The surface this binder covered was made mostly of loops and a little helix, with exposed arginines on one side and a patch of prolines, leucines and acidic residues on the other. It belonged to the UPF0146 protein SAMN04489842_3401 from Halobacteria.

The target sequence: MSHSRRNFDAMIDYLLAYDRVVELGIGRRTDLAAELARNGVSVTATDVHSREVPDGVAFVEDDVVDPDPSVYADADAVYARNLPPELHRPALSVARDADADLLFTTLGGDQPVIPVERKTVREGTLYVANSG

The starting design, a 92-residue minibinder: GRVTPEMLEELRRRAAELGLNAVVEYDEEDEEYIVMLRPQDPNIIDPSKEYTIFIELENGEVRTTIIYAGGKTKTLDEFDVDEVIRIIERAQ

Here is the predicted structure of the unmutated complex.
């Protein structure tokens, strides 16, 4: 099993605590959303570009810098992998407006620009901003 | 079109002229280049000065380029160094 698969396994353990989640910027990497959906989590994936998503995952085209609030309104958590720094504050804003936690990882070398707790996982760091 | 080493080198050189280091990674699983443009000056800690470009490929050909710069998102159906630099310049 690759190192990136083990990181996904560690991240999914945190996300399984939620009932309804929204993924920001799913891209073409759908493994985490698919696994959450298989475990009964309600998953909505978003991206700025149209994407194919696995069965059991909803998709909405949405840009977190100009969001449709209805996408996030019932979420318990918003999460993102490899979240660019310019999106940290917009992501926090949509999560906070929904009373949802924000969970994310960063690209290599990037630091959070918002207040977070750090969770050390086997292959990196998961950043968490709690709703309240 | 394809992403060539010459294009990436040109991007690095032109980013350096704007005071930016370019870190280029290729993610084989997602078939994409990730270009992180970050201030050369380590004392600049300002997310509005950090830019990120995703260049998504399909069968080795550019399908989509997504540029996060200046608090805005730009999506293009090609990778063109001149256009990327122009977008970055306007964000500065």
């Amino acid at each position: 099993m690759s190192h990136s698969r083990r990181n996904f396994d560690a991240m999914i353990d945190y996300l399984l605590a939620y009932d309804r989640v929204v993924e920001l910027g799913i891209g073409r990497r759908t493994d985490l959303a698919a696994e959450l959906a298989r475990n009964g989590v309600s998953v909505t994936a978003t991206d700025v570009h149209s994407r194919e998503v696995p069965d059991g995952v909803a998709f909405v085209e949405d840009d977190v810098v100009d969001p449709d609030p209805s996408v996030y309104a019932d979420a318990d958590a918003v999460y993102a992998r490899n979240l660019p720094p310019e999106l940290h504050r917009p992501a926090l804003s949509v999560a906070r407006d929904a009373d949802a936690d924000l969970l994310f990882t960063t690209l290599g070398g990037d630091q959070p620009v918002i207040p977070v707790e750090r969770k050390t996982v086997r292959e990196g760091t998961l950043y968490v901003a709690n709703s309240g | 079109g394809r992403v060539t080493p010459e294009m990436l080198e040109e991007l690095r050189r032109r980013a350096a002229e704007l005071g930016l280091n370019a870190v280029v990674e290729y993610d084989e699983e997602d078939e994409e280049y990730i270009v992180m443009l970050r201030p050369q000056d380590p004392n600049i800690i300002d997310p509005s000065k950090e830019y990120t470009i995703f260049i998504e490929l399909e069968n080795g050909e550019v399908r989509t380029t997504i540029i996060y710069a200046g608090g805005k998102t730009k999506t293009l159906d090609e990778f063109d160094v001149d256009e990327v630099i122009r977008i970055i310049e306007r964000a500065q």

Every structure and effect on binding was computed by a predictive model, not measured. Each variant was compared with the parent, the best design up to that point. Residues are the binder's unless marked as the target's.

The first variant combined D30S and M36Q. D30, in a loop, had a salt bridge to target R29 and a backbone hydrogen bond to target R28, while M36, on strand 2, lay against target L107. It ranked better and became the parent. S30 only grazed the arginines, but Q36 kept the leucine contact and added hydrogen bonds to target D110 and the backbone of target G108. An amide plausibly suited this partly polar site, though neither replacement was tested alone.

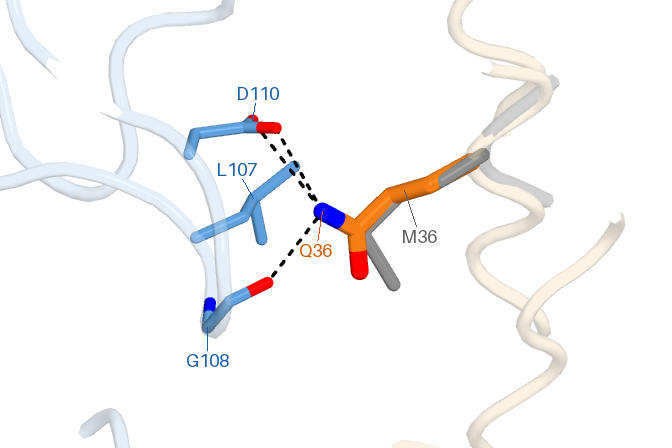
M36Q beside target L107, G108 and D110, with the old side chain gray, the new one orange and target residues blue. These views use one predicted model apiece and draw its polar contacts as dashes; the text follows the consensus of the predictions, so the two can differ.

G70Y replaced a loop glycine that only brushed target E86 and P90. Predicted binding was stronger, and the tyrosine was carried forward. Its ring rested on target E86, probably covering surface that glycine could not reach.

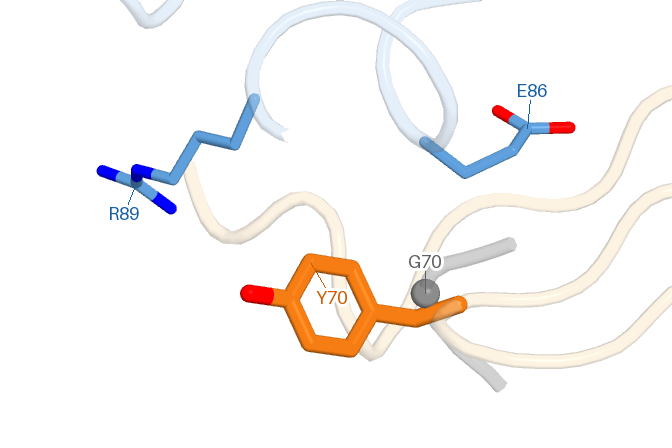
G70Y with target E86 and R89.

Next came K49R with T64V. K49, in a loop, had no stable contact, and T64, on strand 4, touched target H49. This variant ranked far worse. The model could not place it reliably, leaving no contacts to interpret.

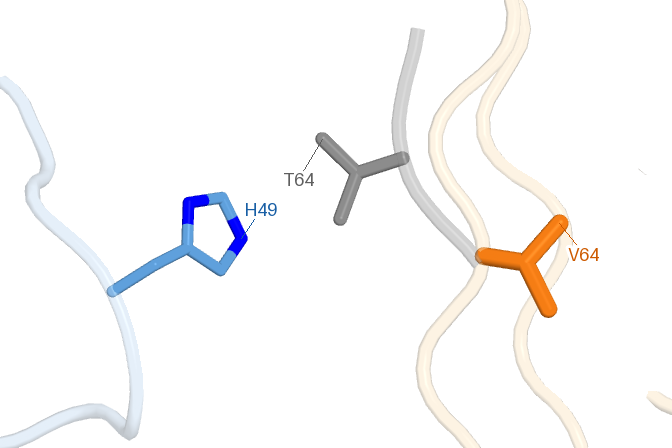
T64V, overlaid on the parent's pose, near target H49.

T64V was also paired with E58V, at a strand 3 glutamate that skimmed target R28. Predicted binding was much weaker. The binder shifted, and V64 no longer held against target H49. Valine has threonine's shape without its hydroxyl, so the two T64V variants suggested, without proving, that this spot favored a polar group.

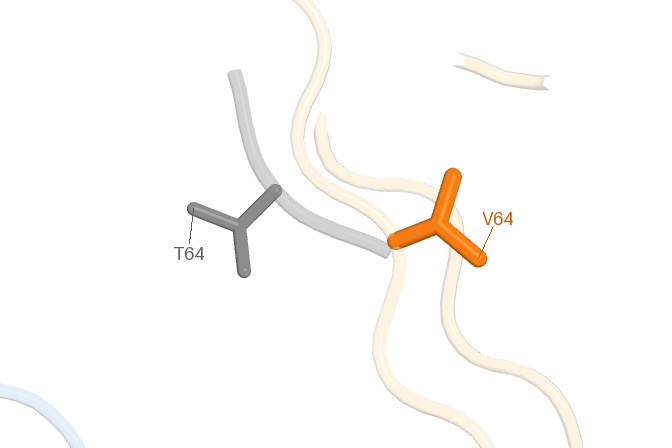
T64V, with the parent overlaid on the new pose and no target residue near enough to draw.

I66F enlarged a strand 4 residue lying against target V48 and H49. The ranking hardly moved, so isoleucine stayed. The ring met the same partners while T64 lost its contact, and the extra bulk apparently bought nothing.

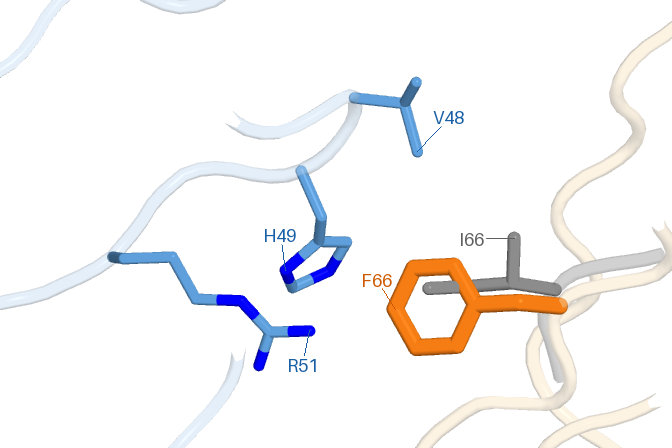
I66F among target V48, H49 and R51.

Then S30D was joined to T52K. S30 had a backbone hydrogen bond to target R28. T52, on strand 3, sat against target P84 and hydrogen-bonded to target E86, through both backbone and side chain. The pair was expected to hurt badly. No dependable pose emerged, and lysine may have been too long for the site despite the acid nearby.

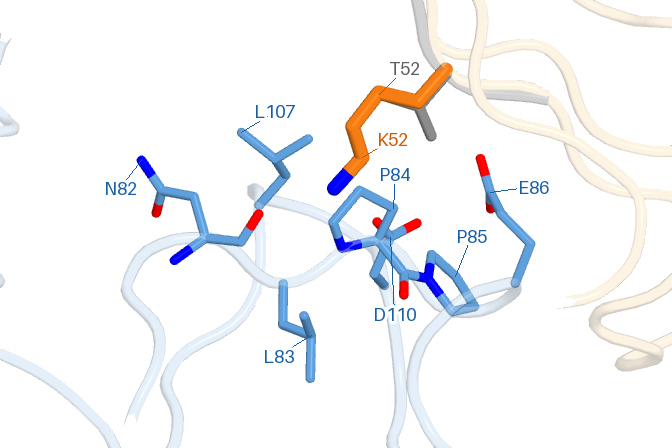
T52K, overlaid on the parent's pose, near target P84, P85 and E86.

E56M and T73S were tried together. E56, on strand 3, touched target R28 and formed a salt bridge with target R51, while T73, on strand 5, touched target V48 and hydrogen-bonded to target D63. The result ranked far below the parent. Methionine reached target R51 but had no charge to offer, and serine kept the hydrogen bond but lost the valine contact. Either loss could have mattered.

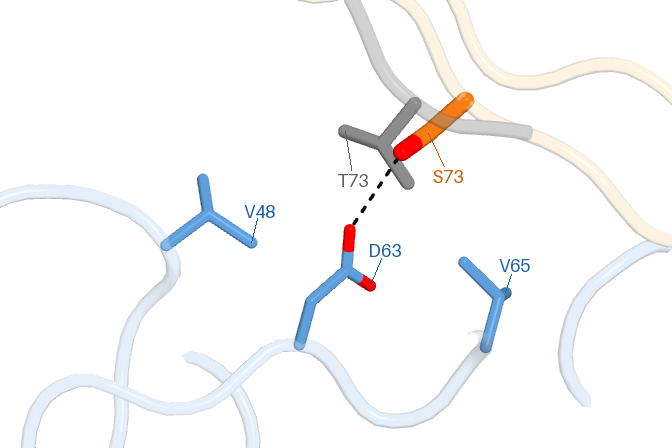
T73S with target V48, D63 and V65.

D27Y and T52F put rings in place of a strand 1 aspartate paired with target R29 and the threonine at target P84 and E86. Predicted binding was far weaker. The pose was uncertain, though crowding at position 52 was a possible cause.

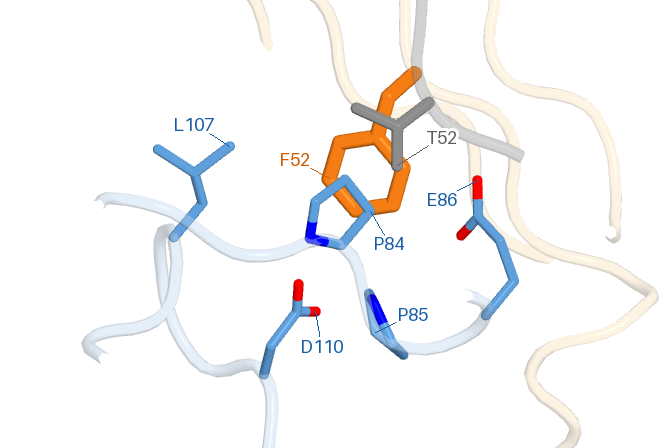
T52F near target P84, P85 and E86.

Another variant carried V23E and E50S. V23, on strand 1, made no lasting contact, whereas E50, in a loop, touched target P85 and sat close to the like charge of target E86. These replacements were expected to help, and both entered the parent. E23 stayed clear of the target and S50 scarcely reached it. Relief of repulsion was the likeliest explanation, although V23E may have contributed.

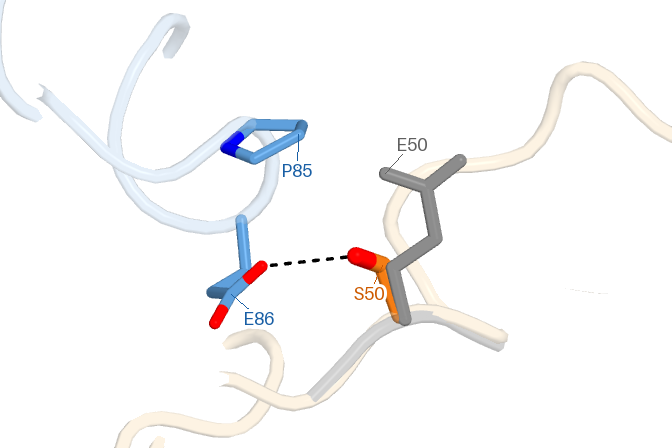
E50S beside target P85 and E86.

G71R changed a loop glycine in faint contact with target V65. Predicted binding was essentially unchanged, and the parent was retained. The arginine made equally little contact, so its charge seemed to find no use.

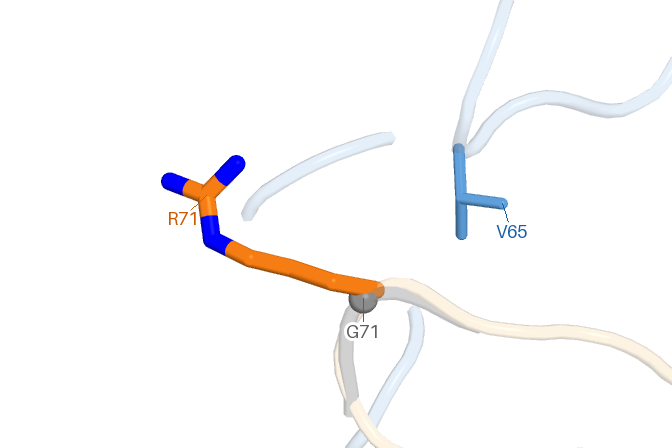
G71R near target V65.

E56K reversed the charge of the glutamate paired with target R51. On its own, it ranked far worse. The binder moved and the lysine found no steady partner, which pointed to the salt bridge as an anchor that a positive charge could not replace.

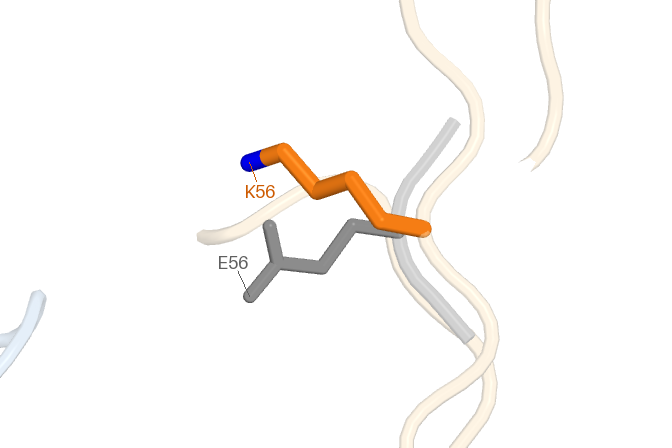
E56K, with the parent overlaid on the new pose and no target residue near enough to draw.

R38F came with T52I. R38, on strand 2, lay on target P85 and formed a salt bridge with target D110, and T52 held target P84 and E86. Together they were expected to hurt severely. The model settled on no reliable pose, perhaps because neither new side chain could make the old polar bonds.

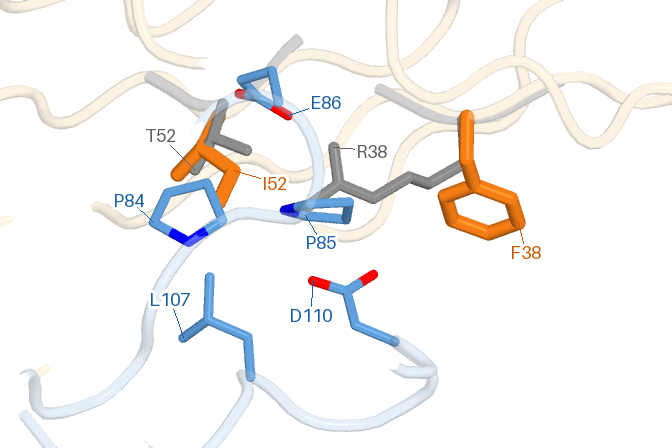
T52I and R38F, overlaid on the parent's pose, near target P84, P85, E86 and D110.

R38L and E56Q neutralized the partners of target D110 and R51, respectively. Predicted binding became much weaker. With the pose undetermined, the loss of both salt bridges was a reasonable explanation, but their shares could not be separated.

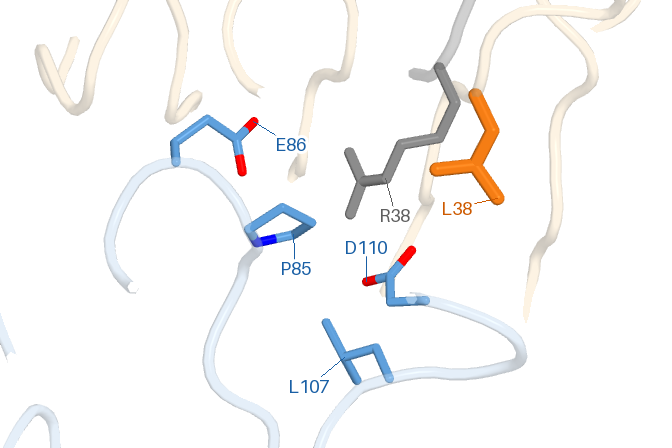
R38L near target P85, L107 and D110.

S30D returned alongside Q36L. The serine had its backbone bond to target R28, and the glutamine contacted target L107, G108 and D110. This combination ranked far worse. D30 regained the salt bridge to target R29, while L36 kept only the contact with target L107. As in the first variant, the outcome tracked the glutamine's hydrogen bonds, although a cost from aspartate could not be excluded.

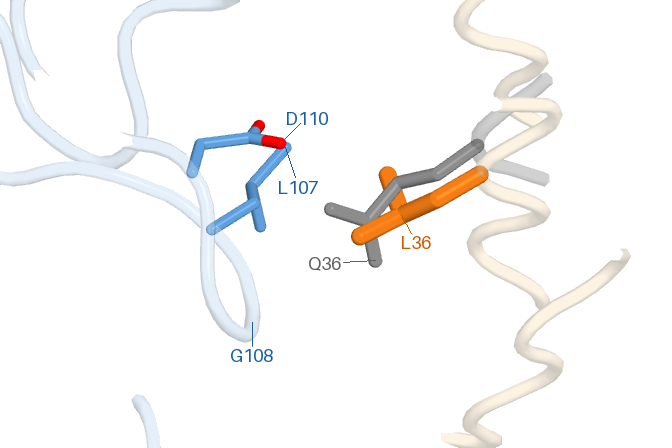
Q36L beside target L107, G108 and D110.

Y68M and A69H altered neighbors on strand 4, where Y68 leaned on target E86 and L87 and A69 just reached target E86. A large drop in predicted binding followed. Methionine touched target P84 and L87 instead, histidine added little, and T52 lost its backbone bond to target E86. The broad ring may have helped seat this region.

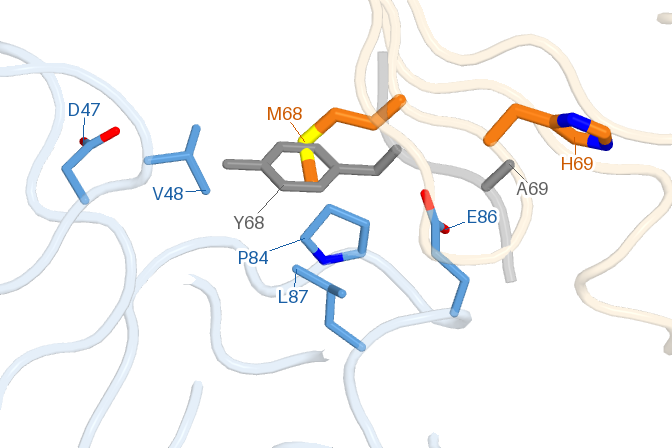
Y68M and A69H near target V48, P84, E86 and L87.

S30Y and T52A enlarged the serine bonded to target R28 and trimmed the threonine at target P84 and E86. The variant ranked much worse. Y30 spread over target S4, R28 and R29, but A52 kept only the proline contact. The added packing apparently could not offset the missing hydrogen bonds.

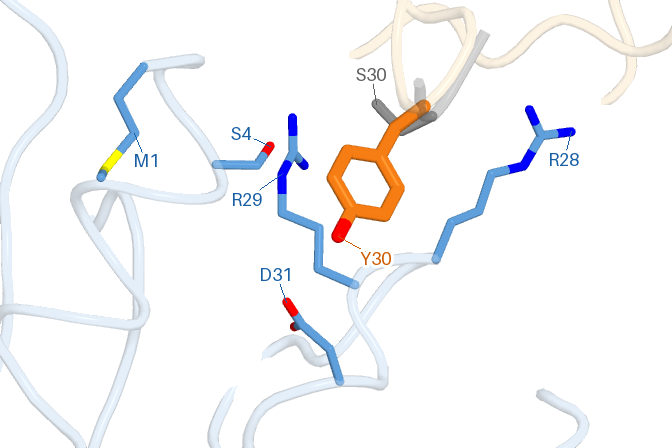
S30Y among target S4, R28 and R29.

T52L changed only that threonine, the partner of target P84 and E86. It was expected to hurt greatly. No trustworthy pose remained, so one replacement here was enough. Since every variant at this position, smaller or larger, fared poorly, the site probably needed both threonine's compact shape and its hydroxyl.

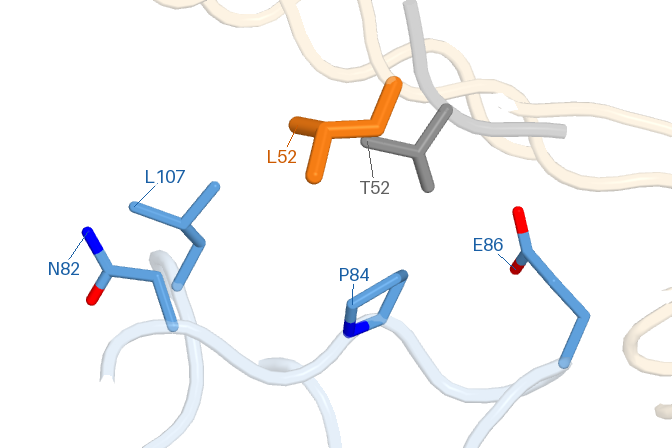
T52L near target N82, P84, E86 and L107.

D27E was combined with E56R. D27 had no steady contact in this parent, while E56 still paired with target R51. Predicted binding was far weaker, and the binder could not be placed with confidence. Setting one arginine against another probably caused repulsion, consistent with E56K.

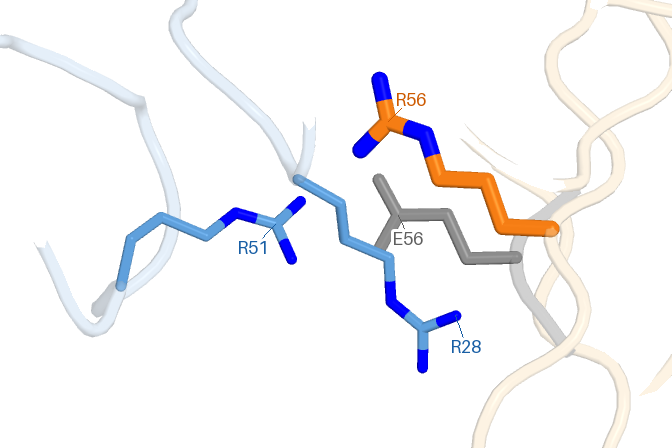
E56R near target R28 and R51.

E32F and L57E changed a strand 2 glutamate without a stable contact and a strand 3 leucine with a backbone hydrogen bond to target R28. The variant ranked worse. F32 gained packing on target R28 and E57 kept the backbone bond, so the contacts did not explain the decline.

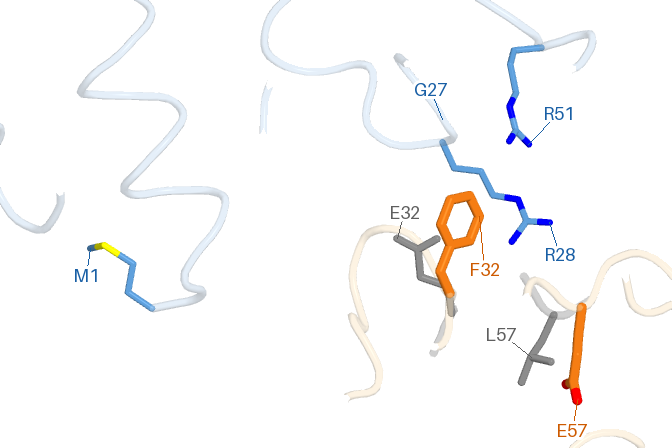
E32F and L57E near target R28 and R51.

The best design therefore carried V23E, D30S, M36Q, E50S and G70Y. It ranked far better than the start, with a confidently predicted interface.

Its sequence: GRVTPEMLEELRRRAAELGLNAEVEYDEESEEYIVQLRPQDPNIIDPSKSYTIFIELENGEVRTTIIYAYGKTKTLDEFDVDEVIRIIERAQ

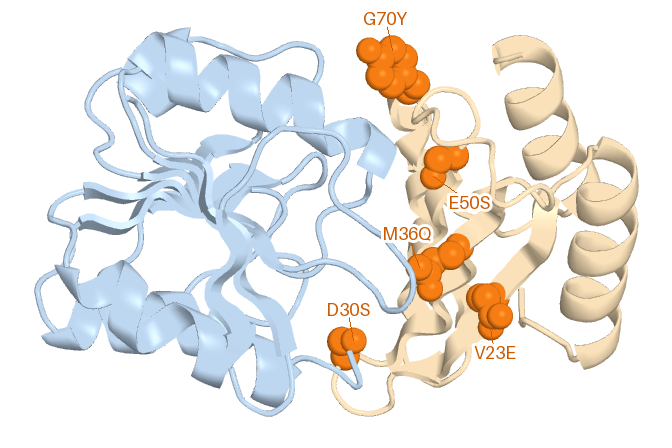
The final complex, with the target pale blue, the binder pale orange and side chains that differ from the start as orange spheres.

Against this target, the predictions most clearly favored a small hydroxyl-bearing threonine at 52, facing target P84 and E86, and an acid at 56, facing target R51. They also favored a ring at 70 over target E86. Paired replacements gave less direct support to glutamine at 36 for target L107, G108 and D110, arginine at 38 for target D110, and tyrosine at 68 for target E86 and L87. The same held for threonines at 64 and 73, facing target H49 and D63. Either isoleucine or phenylalanine served at 66 against target V48, and backbone bonds from 30, 31 and 57 held target R28.

The predictions disfavored a positive charge at 56, a bulkier or nonpolar residue at 52, and probably an acid at 50 beside target E86. More broadly, variants that traded matched polar contacts for hydrophobic packing were expected to bind more weakly.